Scientist: The target is an antibiotic biosynthesis monooxygenase from Gammaproteobacteria, possibly just one domain of it. The site is mostly helical, with some neighbouring loops and a little strand. Our binder is an antibody Fv.

Target: MSEITLQGYILVPEEDLAAVVAELPMHIALTLQESGCKAFEVTQDSGDARIFRVYEKFSNRSAFEAHQSRVEGSLWGSITANAERHYDISEGS

Starting design: VH: QVQLVESGGGLVKPGGSLRLSCAASGFTSKSSAASWVRQAPGKGLEWVGRIISTKKVVTTDYAAPVKGRFTFSRDDSKNTLYLQMSSLKTEDTALYYCTTLVPGLSGYLAYSEYWGQGTLVTVSS VL: DIQMTQSPSSLSASVGDRVTITCRASQSVVPFLNWYQQKPGKAPKFLIYAYYNLAGGVPSRFRGSGSGTDFTLTISSLQPEDFATYYCQQFFGHSYTFGQGTKVEIK

The predicted pose of the binder on its target:
């Protein structure tokens, strides 16, 4: 029964930035509807428009893995395919 | 300097077809997100649909009243967006605007939304 | 689809007045709500995004606020150039609905 916390940021190529902005609302909405999603926050950095800071919390690893699988097959996954991901994932506490 | 110019509007009979164009100029990079918005005479704004276009994916979403009748596309060689309208109805009469998102020049204001002046479509017998 | 209801439909005000326009969504859209200003014969102007952020070049007398389903646009001291129609728009989903508009007129 260990909660999974993911936090960090993605760095989006400038040419994909408008698409990321346009799809972000749906990505947040779909994630918040997932069973086991306890928190999901994505905010654009005020200093660098290409950076989107991410905080995610899931009730267990199964919920987190279900989220990852859905994202992989989603429009968001396609739009962010060329983004650099810089995440820390922790379990429990 | 940055400009969106719509064209292709005109008078068409119900059941007819028309293709609108939105030519973009003055942009330093091509935008990956755009919309069409319409405004019937004397009425409010109505979103028509959007196109998201990256190297990896092109996807479109449409408002319910136009789904199945309107199709968005893009010609990257001309930096032009198209709205193909078919099975036109009198309630499609409106001024049609294209809009696009552009990354801002300052980091904290990452986006601007630009609008054209619109092109008028009149659907009448 | 998410319905957006603005109130009032119109209002009359004098230069210097404080003006408040409300927009209600049929479900939570936070933070994905924009405001636009439109003058007669002109294209809409992008005013506020993510319900409280001013777009570039927008005067500080404009303020957006809200929570959950209820959003407000406030003009702290109305200027002659602010007489226009104002629209809210949600972009939470793949269907970006507008409110019906609020016309701000000279008293």
């Amino acid at each position: 029964m260990s909660e999974i916390t993911l936090q960090g940021y993605i760095l989006v190529p400038e040419e994909d930035l408008a698409a990321v902005v346009a799809e972000l609302p749906m990505h947040i909405a779909l994630t918040l509807q997932e069973s086991g999603c306890k928190a999901f926050e994505v905010t654009q950095d005020s200093g660098d428009a290409r950076i989107f800071r991410v905080y995610e919390k899931f009730s267990n690893r199964s919920a987190f893995e279900a989220h990852q699988s859905r994202v992989e097959g989603s429009l968001w996954g396609s739009i962010t395919a060329n983004a650099e991901r810089h995440y820390d994932i922790s379990e429990g506490s | 300097q940055v400009q969106l110019v719509e064209s292709g509007g005109g008078l068409v009979k119900p059941g007819g077809s028309l293709r609108l164009s939105c030519a973009a100029s003055g942009f330093t990079s091509k935008s990956s997100a755009a919309s069409w918005v319409r405004q019937a005479p004397g009425k409010g704004l109505e979103w028509v649909g959007r196109i998201i276009s990256t190297k990896k994916v092109v996807t479109t979403d449409y408002a319910a009243p136009v789904k199945g009748r309107f199709t968005f596309s893009r010609d990257d060689s001309k930096n032009t967006l198209y709205l193909q309208m078919s099975s036109l109805k009198t309630e499609d009469t409106a001024l049609y605007y294209c809009t696009t998102l552009v990354p801002g020049l300052s980091g904290y204001l990452a986006y601007s939304e630009y609008w054209g002046q619109g092109t008028l479509v009149t659907v009448s017998s | 689809d998410i319905q957006m209801t603005q109130s009032p439909s119109s209002l009359s005000a004098s230069v210097g007045d404080r003006v408040t326009i409300t927009c209600r969504a049929s479900q939570s859209v936070v933070p994905f709500l924009n405001w636009y200003q439109q003058k007669p014969g002109k294209a809409p102007k992008f005013l506020i995004y993510a319900y409280y952020n001013l777009a570039g070049g927008v005067p500080s007398r404009f303020r957006g606020s809200g929570s959950g389903t209820d959003f407000t646009l406030t003009i702290s001291s109305l200027q002659p150039e602010d007489f226009a129609t104002y629209y809210c728009q949600q972009f939470f989903g793949h269907s970006y609905t507008f409110g019906q508009g609020t016309k701000v007129e000279i008293k």

Colleague: Every structure and outcome here is a computer model's view of the interface, with nothing measured in a lab. Numbering is sequential along each chain. HC and LC mark the binder's heavy and light chains, and unprefixed residues are the target's.

Scientist: The first round combines HC R50G, HC V57R and LC H94W. HC R50 forms a salt bridge with E23 and hydrogen-bonds to the A22 backbone. HC V57 rests on L75 and S78, while LC H94 hydrogen-bonds to E23 and touches M26. Do these mutations improve predicted recognition?

Colleague: No, predicted recognition worsens sharply, and no reliable pose emerges. Changing both partners of E23 while putting a charge beside L75 could explain it, but no single mutation can be blamed.

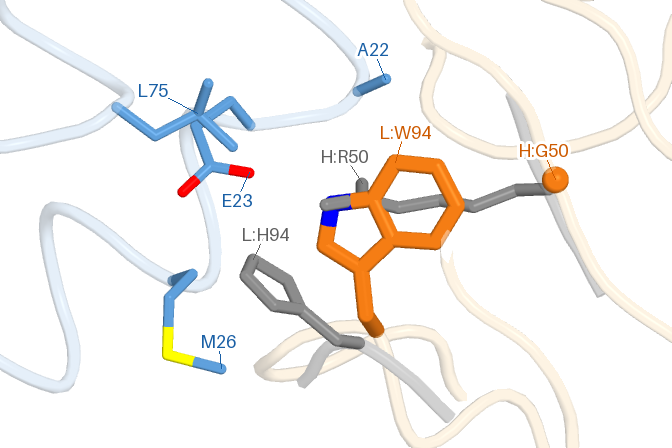
LC H94W and HC R50G, overlaid on the earlier pose near A22, E23, M26 and L75, with old side chains gray, new ones orange and target residues blue. The close-ups each come from a single predicted structure, whose polar contacts are dashed; the description keeps to bonds found in a majority of the models.

Scientist: HC Y111 lies against V21. Assume HC Y111F is introduced. Is binding predicted to drop?

Colleague: No, it's predicted to stay level. Phenylalanine keeps the V21 contact, so the hydroxyl seems dispensable.

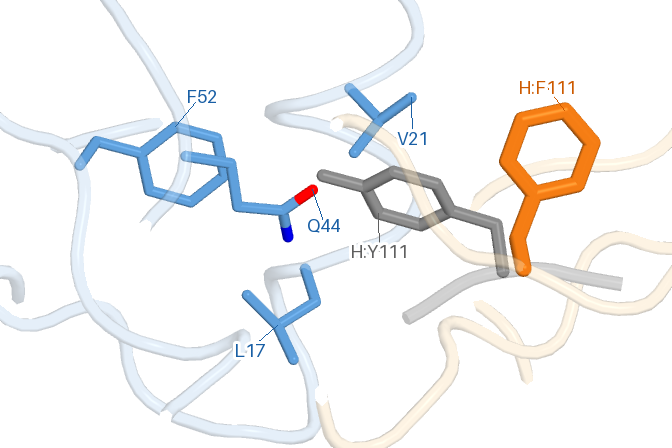
HC Y111F with L17, V21, Q44 and F52.

Scientist: HC P103, in CDR-H3, touches L17. Is HC P103I a predicted upgrade over the running best?

Colleague: No, it's a large predicted downgrade, and the model cannot place the binder with confidence. Isoleucine may be too bulky so close to the helix.

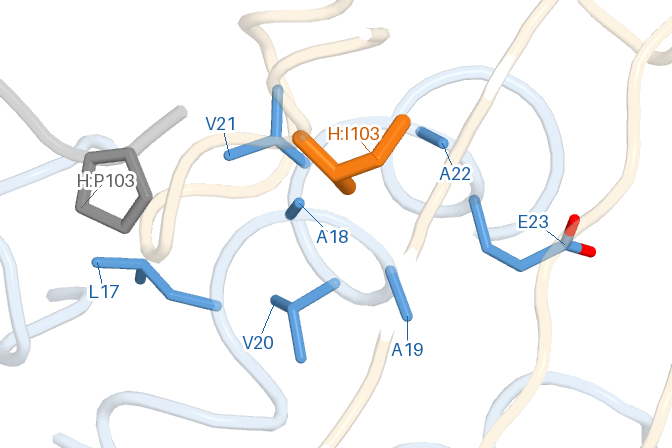
HC P103I, overlaid on the earlier pose beside L17 through E23.

Scientist: HC G107 only grazes D45 and S46. Does HC G107H sacrifice predicted binding strength?

Colleague: No, predicted strength is preserved. Histidine finds no lasting contact, which suggests this position sits at the margin.

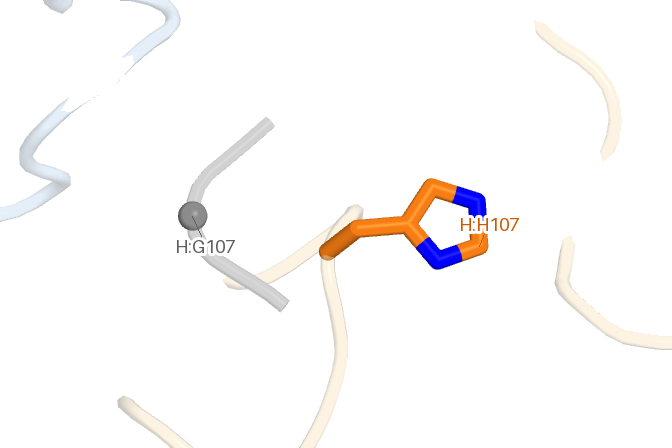
HC G107H, with the old binder overlaid on the new pose.

Scientist: Does HC G107L, replacing that same glycine, improve predicted recognition?

Colleague: No, predicted recognition is unaffected. Leucine just brushes Q44, and HC I52 loses its contact with I79. Neither larger side chain seems to find much to hold.

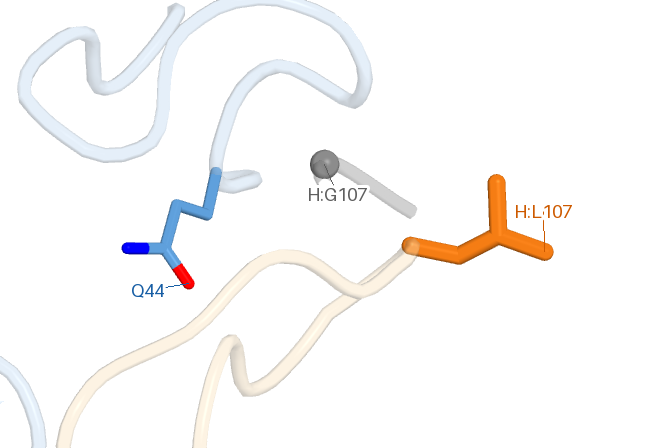
HC G107L near Q44, with the old binder overlaid on the new pose.

Scientist: Suppose we make LC H94Y, replacing the histidine that meets E23 and M26. Is binding predicted to fall?

Colleague: No, it should hold level. Tyrosine keeps both contacts, including the E23 hydrogen bond, and the HC L109 backbone gains one to Q44. Either polar ring apparently serves. The running best is still the starting design.

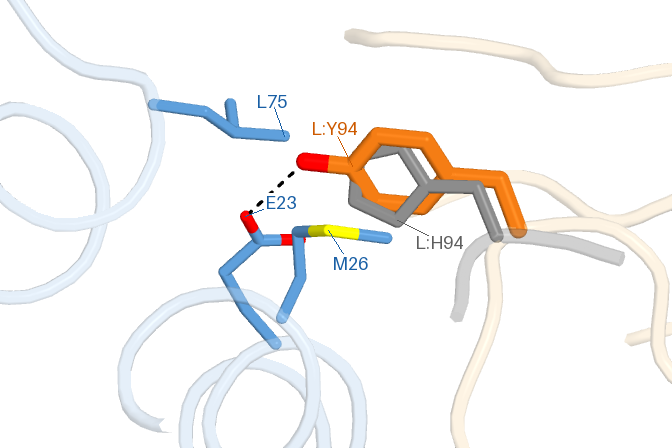
LC H94Y with E23, M26 and L75.

Scientist: LC F32, in CDR-L1, sits against P25 and I28. Is LC F32W an upgrade for predicted binding?

Colleague: Yes, it's a predicted upgrade and becomes the running best. Tryptophan contacts L24 and P25. Elsewhere, LC F91 reaches V21, HC Y108 meets Q44, and the HC L109 backbone hydrogen-bonds to Q44. The broader ring probably covers this nonpolar stretch of helix better.

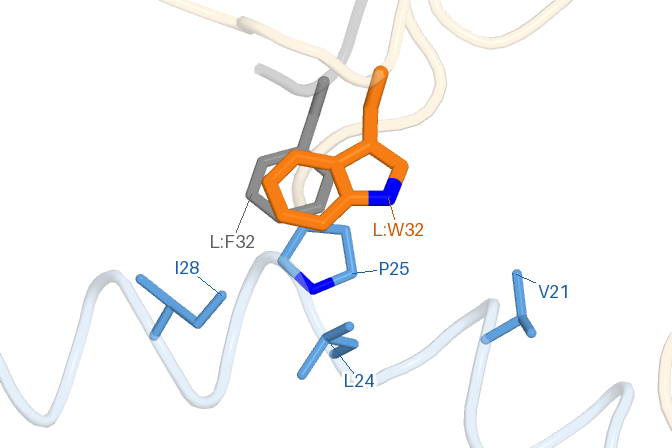
LC F32W with V21, L24, P25 and I28.

Scientist: HC T54, in CDR-H2, leans on D16. Does HC T54G cost any predicted strength?

Colleague: Yes, predicted strength is sacrificed, so threonine stays. Glycine makes no stable contact, HC I52 loses I79, and HC V57 loses L75 and I79. The added flexibility may unsettle the whole loop.

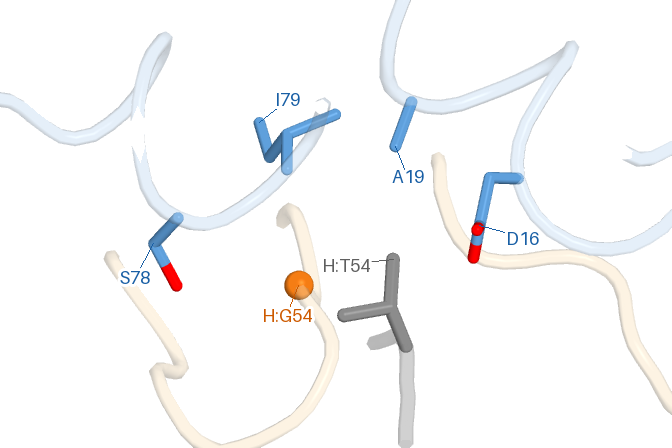
HC T54G with D16, A19, S78 and I79.

Scientist: Next come HC Y108P, LC F91Y and LC F92L together. In the running best, HC Y108 contacts T43 and Q44, LC F91 contacts V21 and A22, and LC F92 contacts P25 and A29. Do they confer better predicted recognition?

Colleague: Yes, predicted recognition improves greatly, and all three join LC W32 in the running best. LC Y91 and LC L92 both settle against P25, while HC P108 only skims Q44. LC W32 loses L24, and HC L105 loses a backbone hydrogen bond with A49. Those contacts don't explain so large a gain. Proline might stiffen CDR-H3, but the credit belongs to the set.

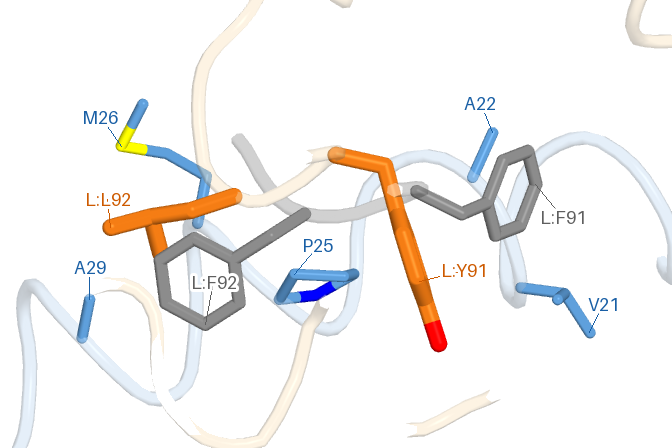
LC F92L and LC F91Y with V21, A22, P25, M26 and A29.

Scientist: HC P103 now touches L17, A18 and V21. Assume HC P103V is introduced. Is binding predicted to drop?

Colleague: No, it's predicted to stay level. Valine keeps L17 and V21 but loses A18. Being smaller than isoleucine may let it fit, though the surrounding design has also changed since that round.

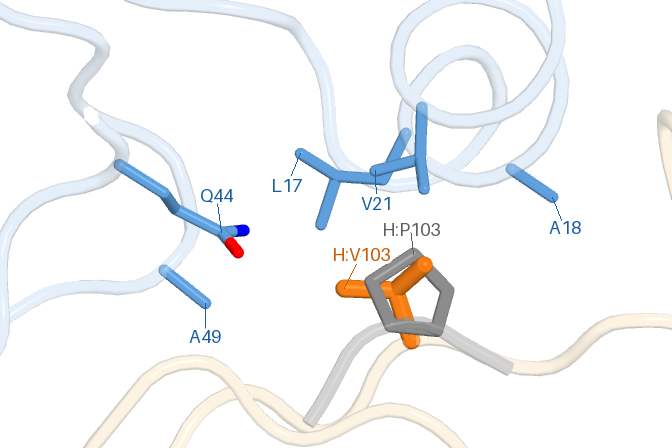
HC P103V with L17, A18, V21, Q44 and A49.

Scientist: Now combine HC P103V with HC S31T and LC V30L. The proline has those same three contacts, HC S31 grazes A18, and LC V30 has no consistent partner. Is that a predicted upgrade?

Colleague: No, it's predicted to be a sideways move. Valine again holds L17 and V21, and the other two make no lasting contact. HC I52 picks up A22, and HC L105 reaches the target's E14 and R50, with no evident benefit.

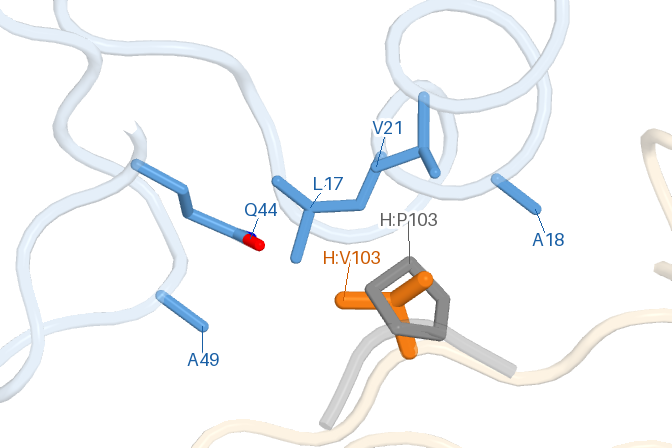
HC P103V in the combined variant, with L17, A18, V21, Q44 and A49.

Scientist: Does LC V30L alone, at that noncontacting position, sacrifice predicted strength?

Colleague: No, predicted strength is preserved. Leucine doesn't engage the target either, which probably explains the indifference.

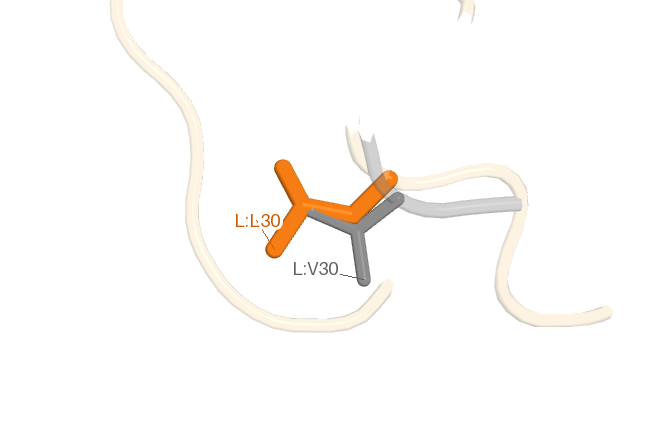
LC V30L in close-up.

Scientist: HC L109 lightly brushes L24 and Q44. Does HC L109S improve predicted recognition?

Colleague: No, the prediction is essentially unchanged. Serine has no persistent contact, so the leucine side chain was probably adding little.

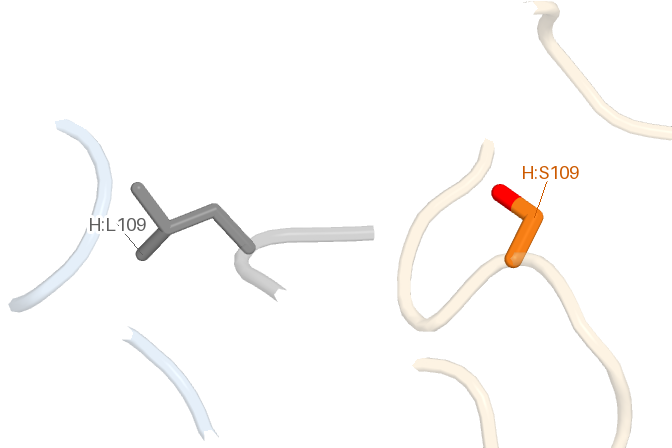
HC L109S, with the old binder overlaid on the new pose.

Scientist: LC L92 rests on P25. With LC L92E, is binding predicted to drop?

Colleague: Yes, it's predicted to drop, so leucine stays. Glutamate touches A29 instead and makes a backbone-to-backbone hydrogen bond with M26. HC I52 gains A22 and LC W32 regains L24, while HC T54 loses D16. A charge probably suits this nonpolar patch poorly, despite the added contacts.

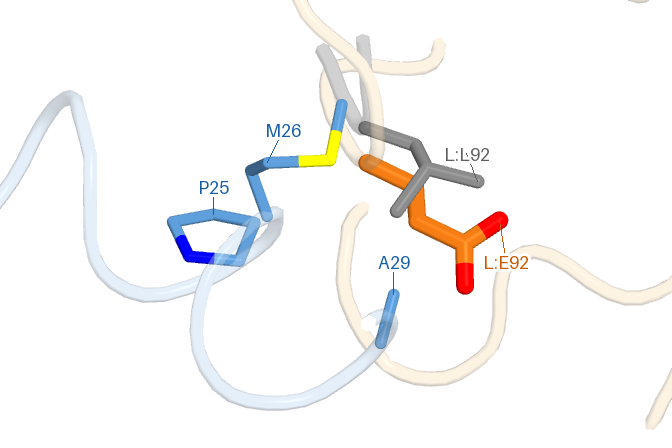
LC L92E with P25, M26 and A29.

Scientist: HC V57 contacts L75, S78 and I79. Is HC V57I a predicted upgrade over the running best?

Colleague: No, the model calls it a sideways move. Isoleucine keeps only S78, while HC K55 gains a salt bridge with E15. The changes may offset each other, and valine stays.

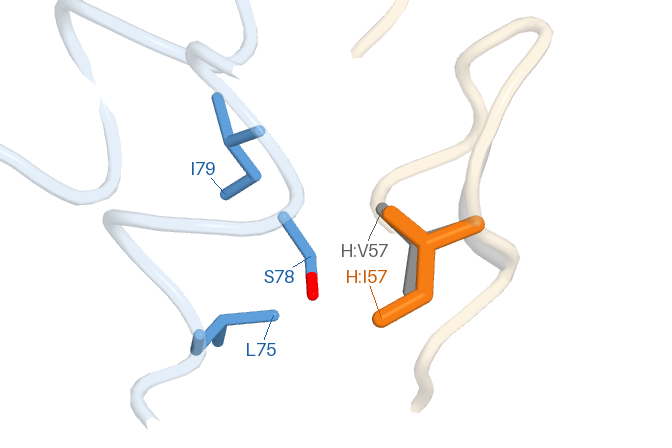
HC V57I with L75, S78 and I79.

Scientist: Which design is best overall, then?

Colleague: The one carrying LC F32W, HC Y108P, LC F91Y and LC F92L. It is predicted to bind far better than the starting design, with a confidently modelled interface.

Final design: VH: QVQLVESGGGLVKPGGSLRLSCAASGFTSKSSAASWVRQAPGKGLEWVGRIISTKKVVTTDYAAPVKGRFTFSRDDSKNTLYLQMSSLKTEDTALYYCTTLVPGLSGPLAYSEYWGQGTLVTVSS VL: DIQMTQSPSSLSASVGDRVTITCRASQSVVPWLNWYQQKPGKAPKFLIYAYYNLAGGVPSRFRGSGSGTDFTLTISSLQPEDFATYYCQQYLGHSYTFGQGTKVEIK

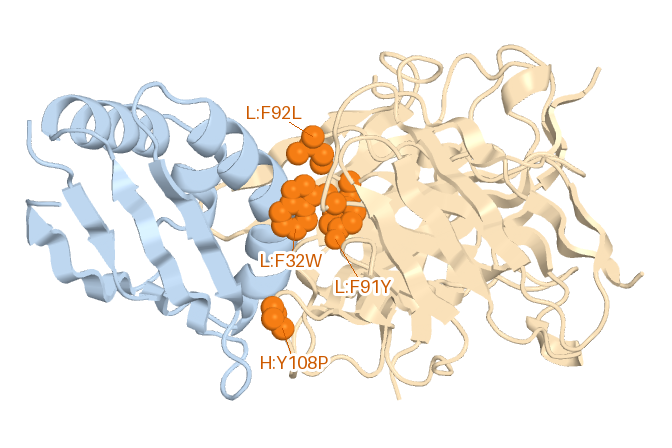
The whole final complex, with the target pale blue, the binder pale orange and side chains that differ from the start as orange spheres.

Scientist: What does this target want from a binder?

Colleague: The predictions favor mostly nonpolar coverage of its helices. Around P25 and I28, that means tryptophan at LC 32, with tyrosine at LC 91 and leucine at LC 92 as part of the set that includes HC P108. The L17, A18 and V21 patch takes HC L101, a compact proline or valine at HC 103, and an aromatic ring at HC 111. HC I52 and HC V57 cover I79 and L75, apparently supported by HC T54 beside D16.

The polar contacts include HC S32 bonding to the helix backbone, and E23 pairing with HC R50 and a hydrogen-bonding ring at LC 94, either histidine or tyrosine.

The predictions argue against isoleucine at HC 103, glycine at HC 54, glutamate at LC 92, and the combination of HC R50G, HC V57R and LC H94W. The substitutions tried at HC 31, HC 107, HC 109 and LC 30 make little predicted difference.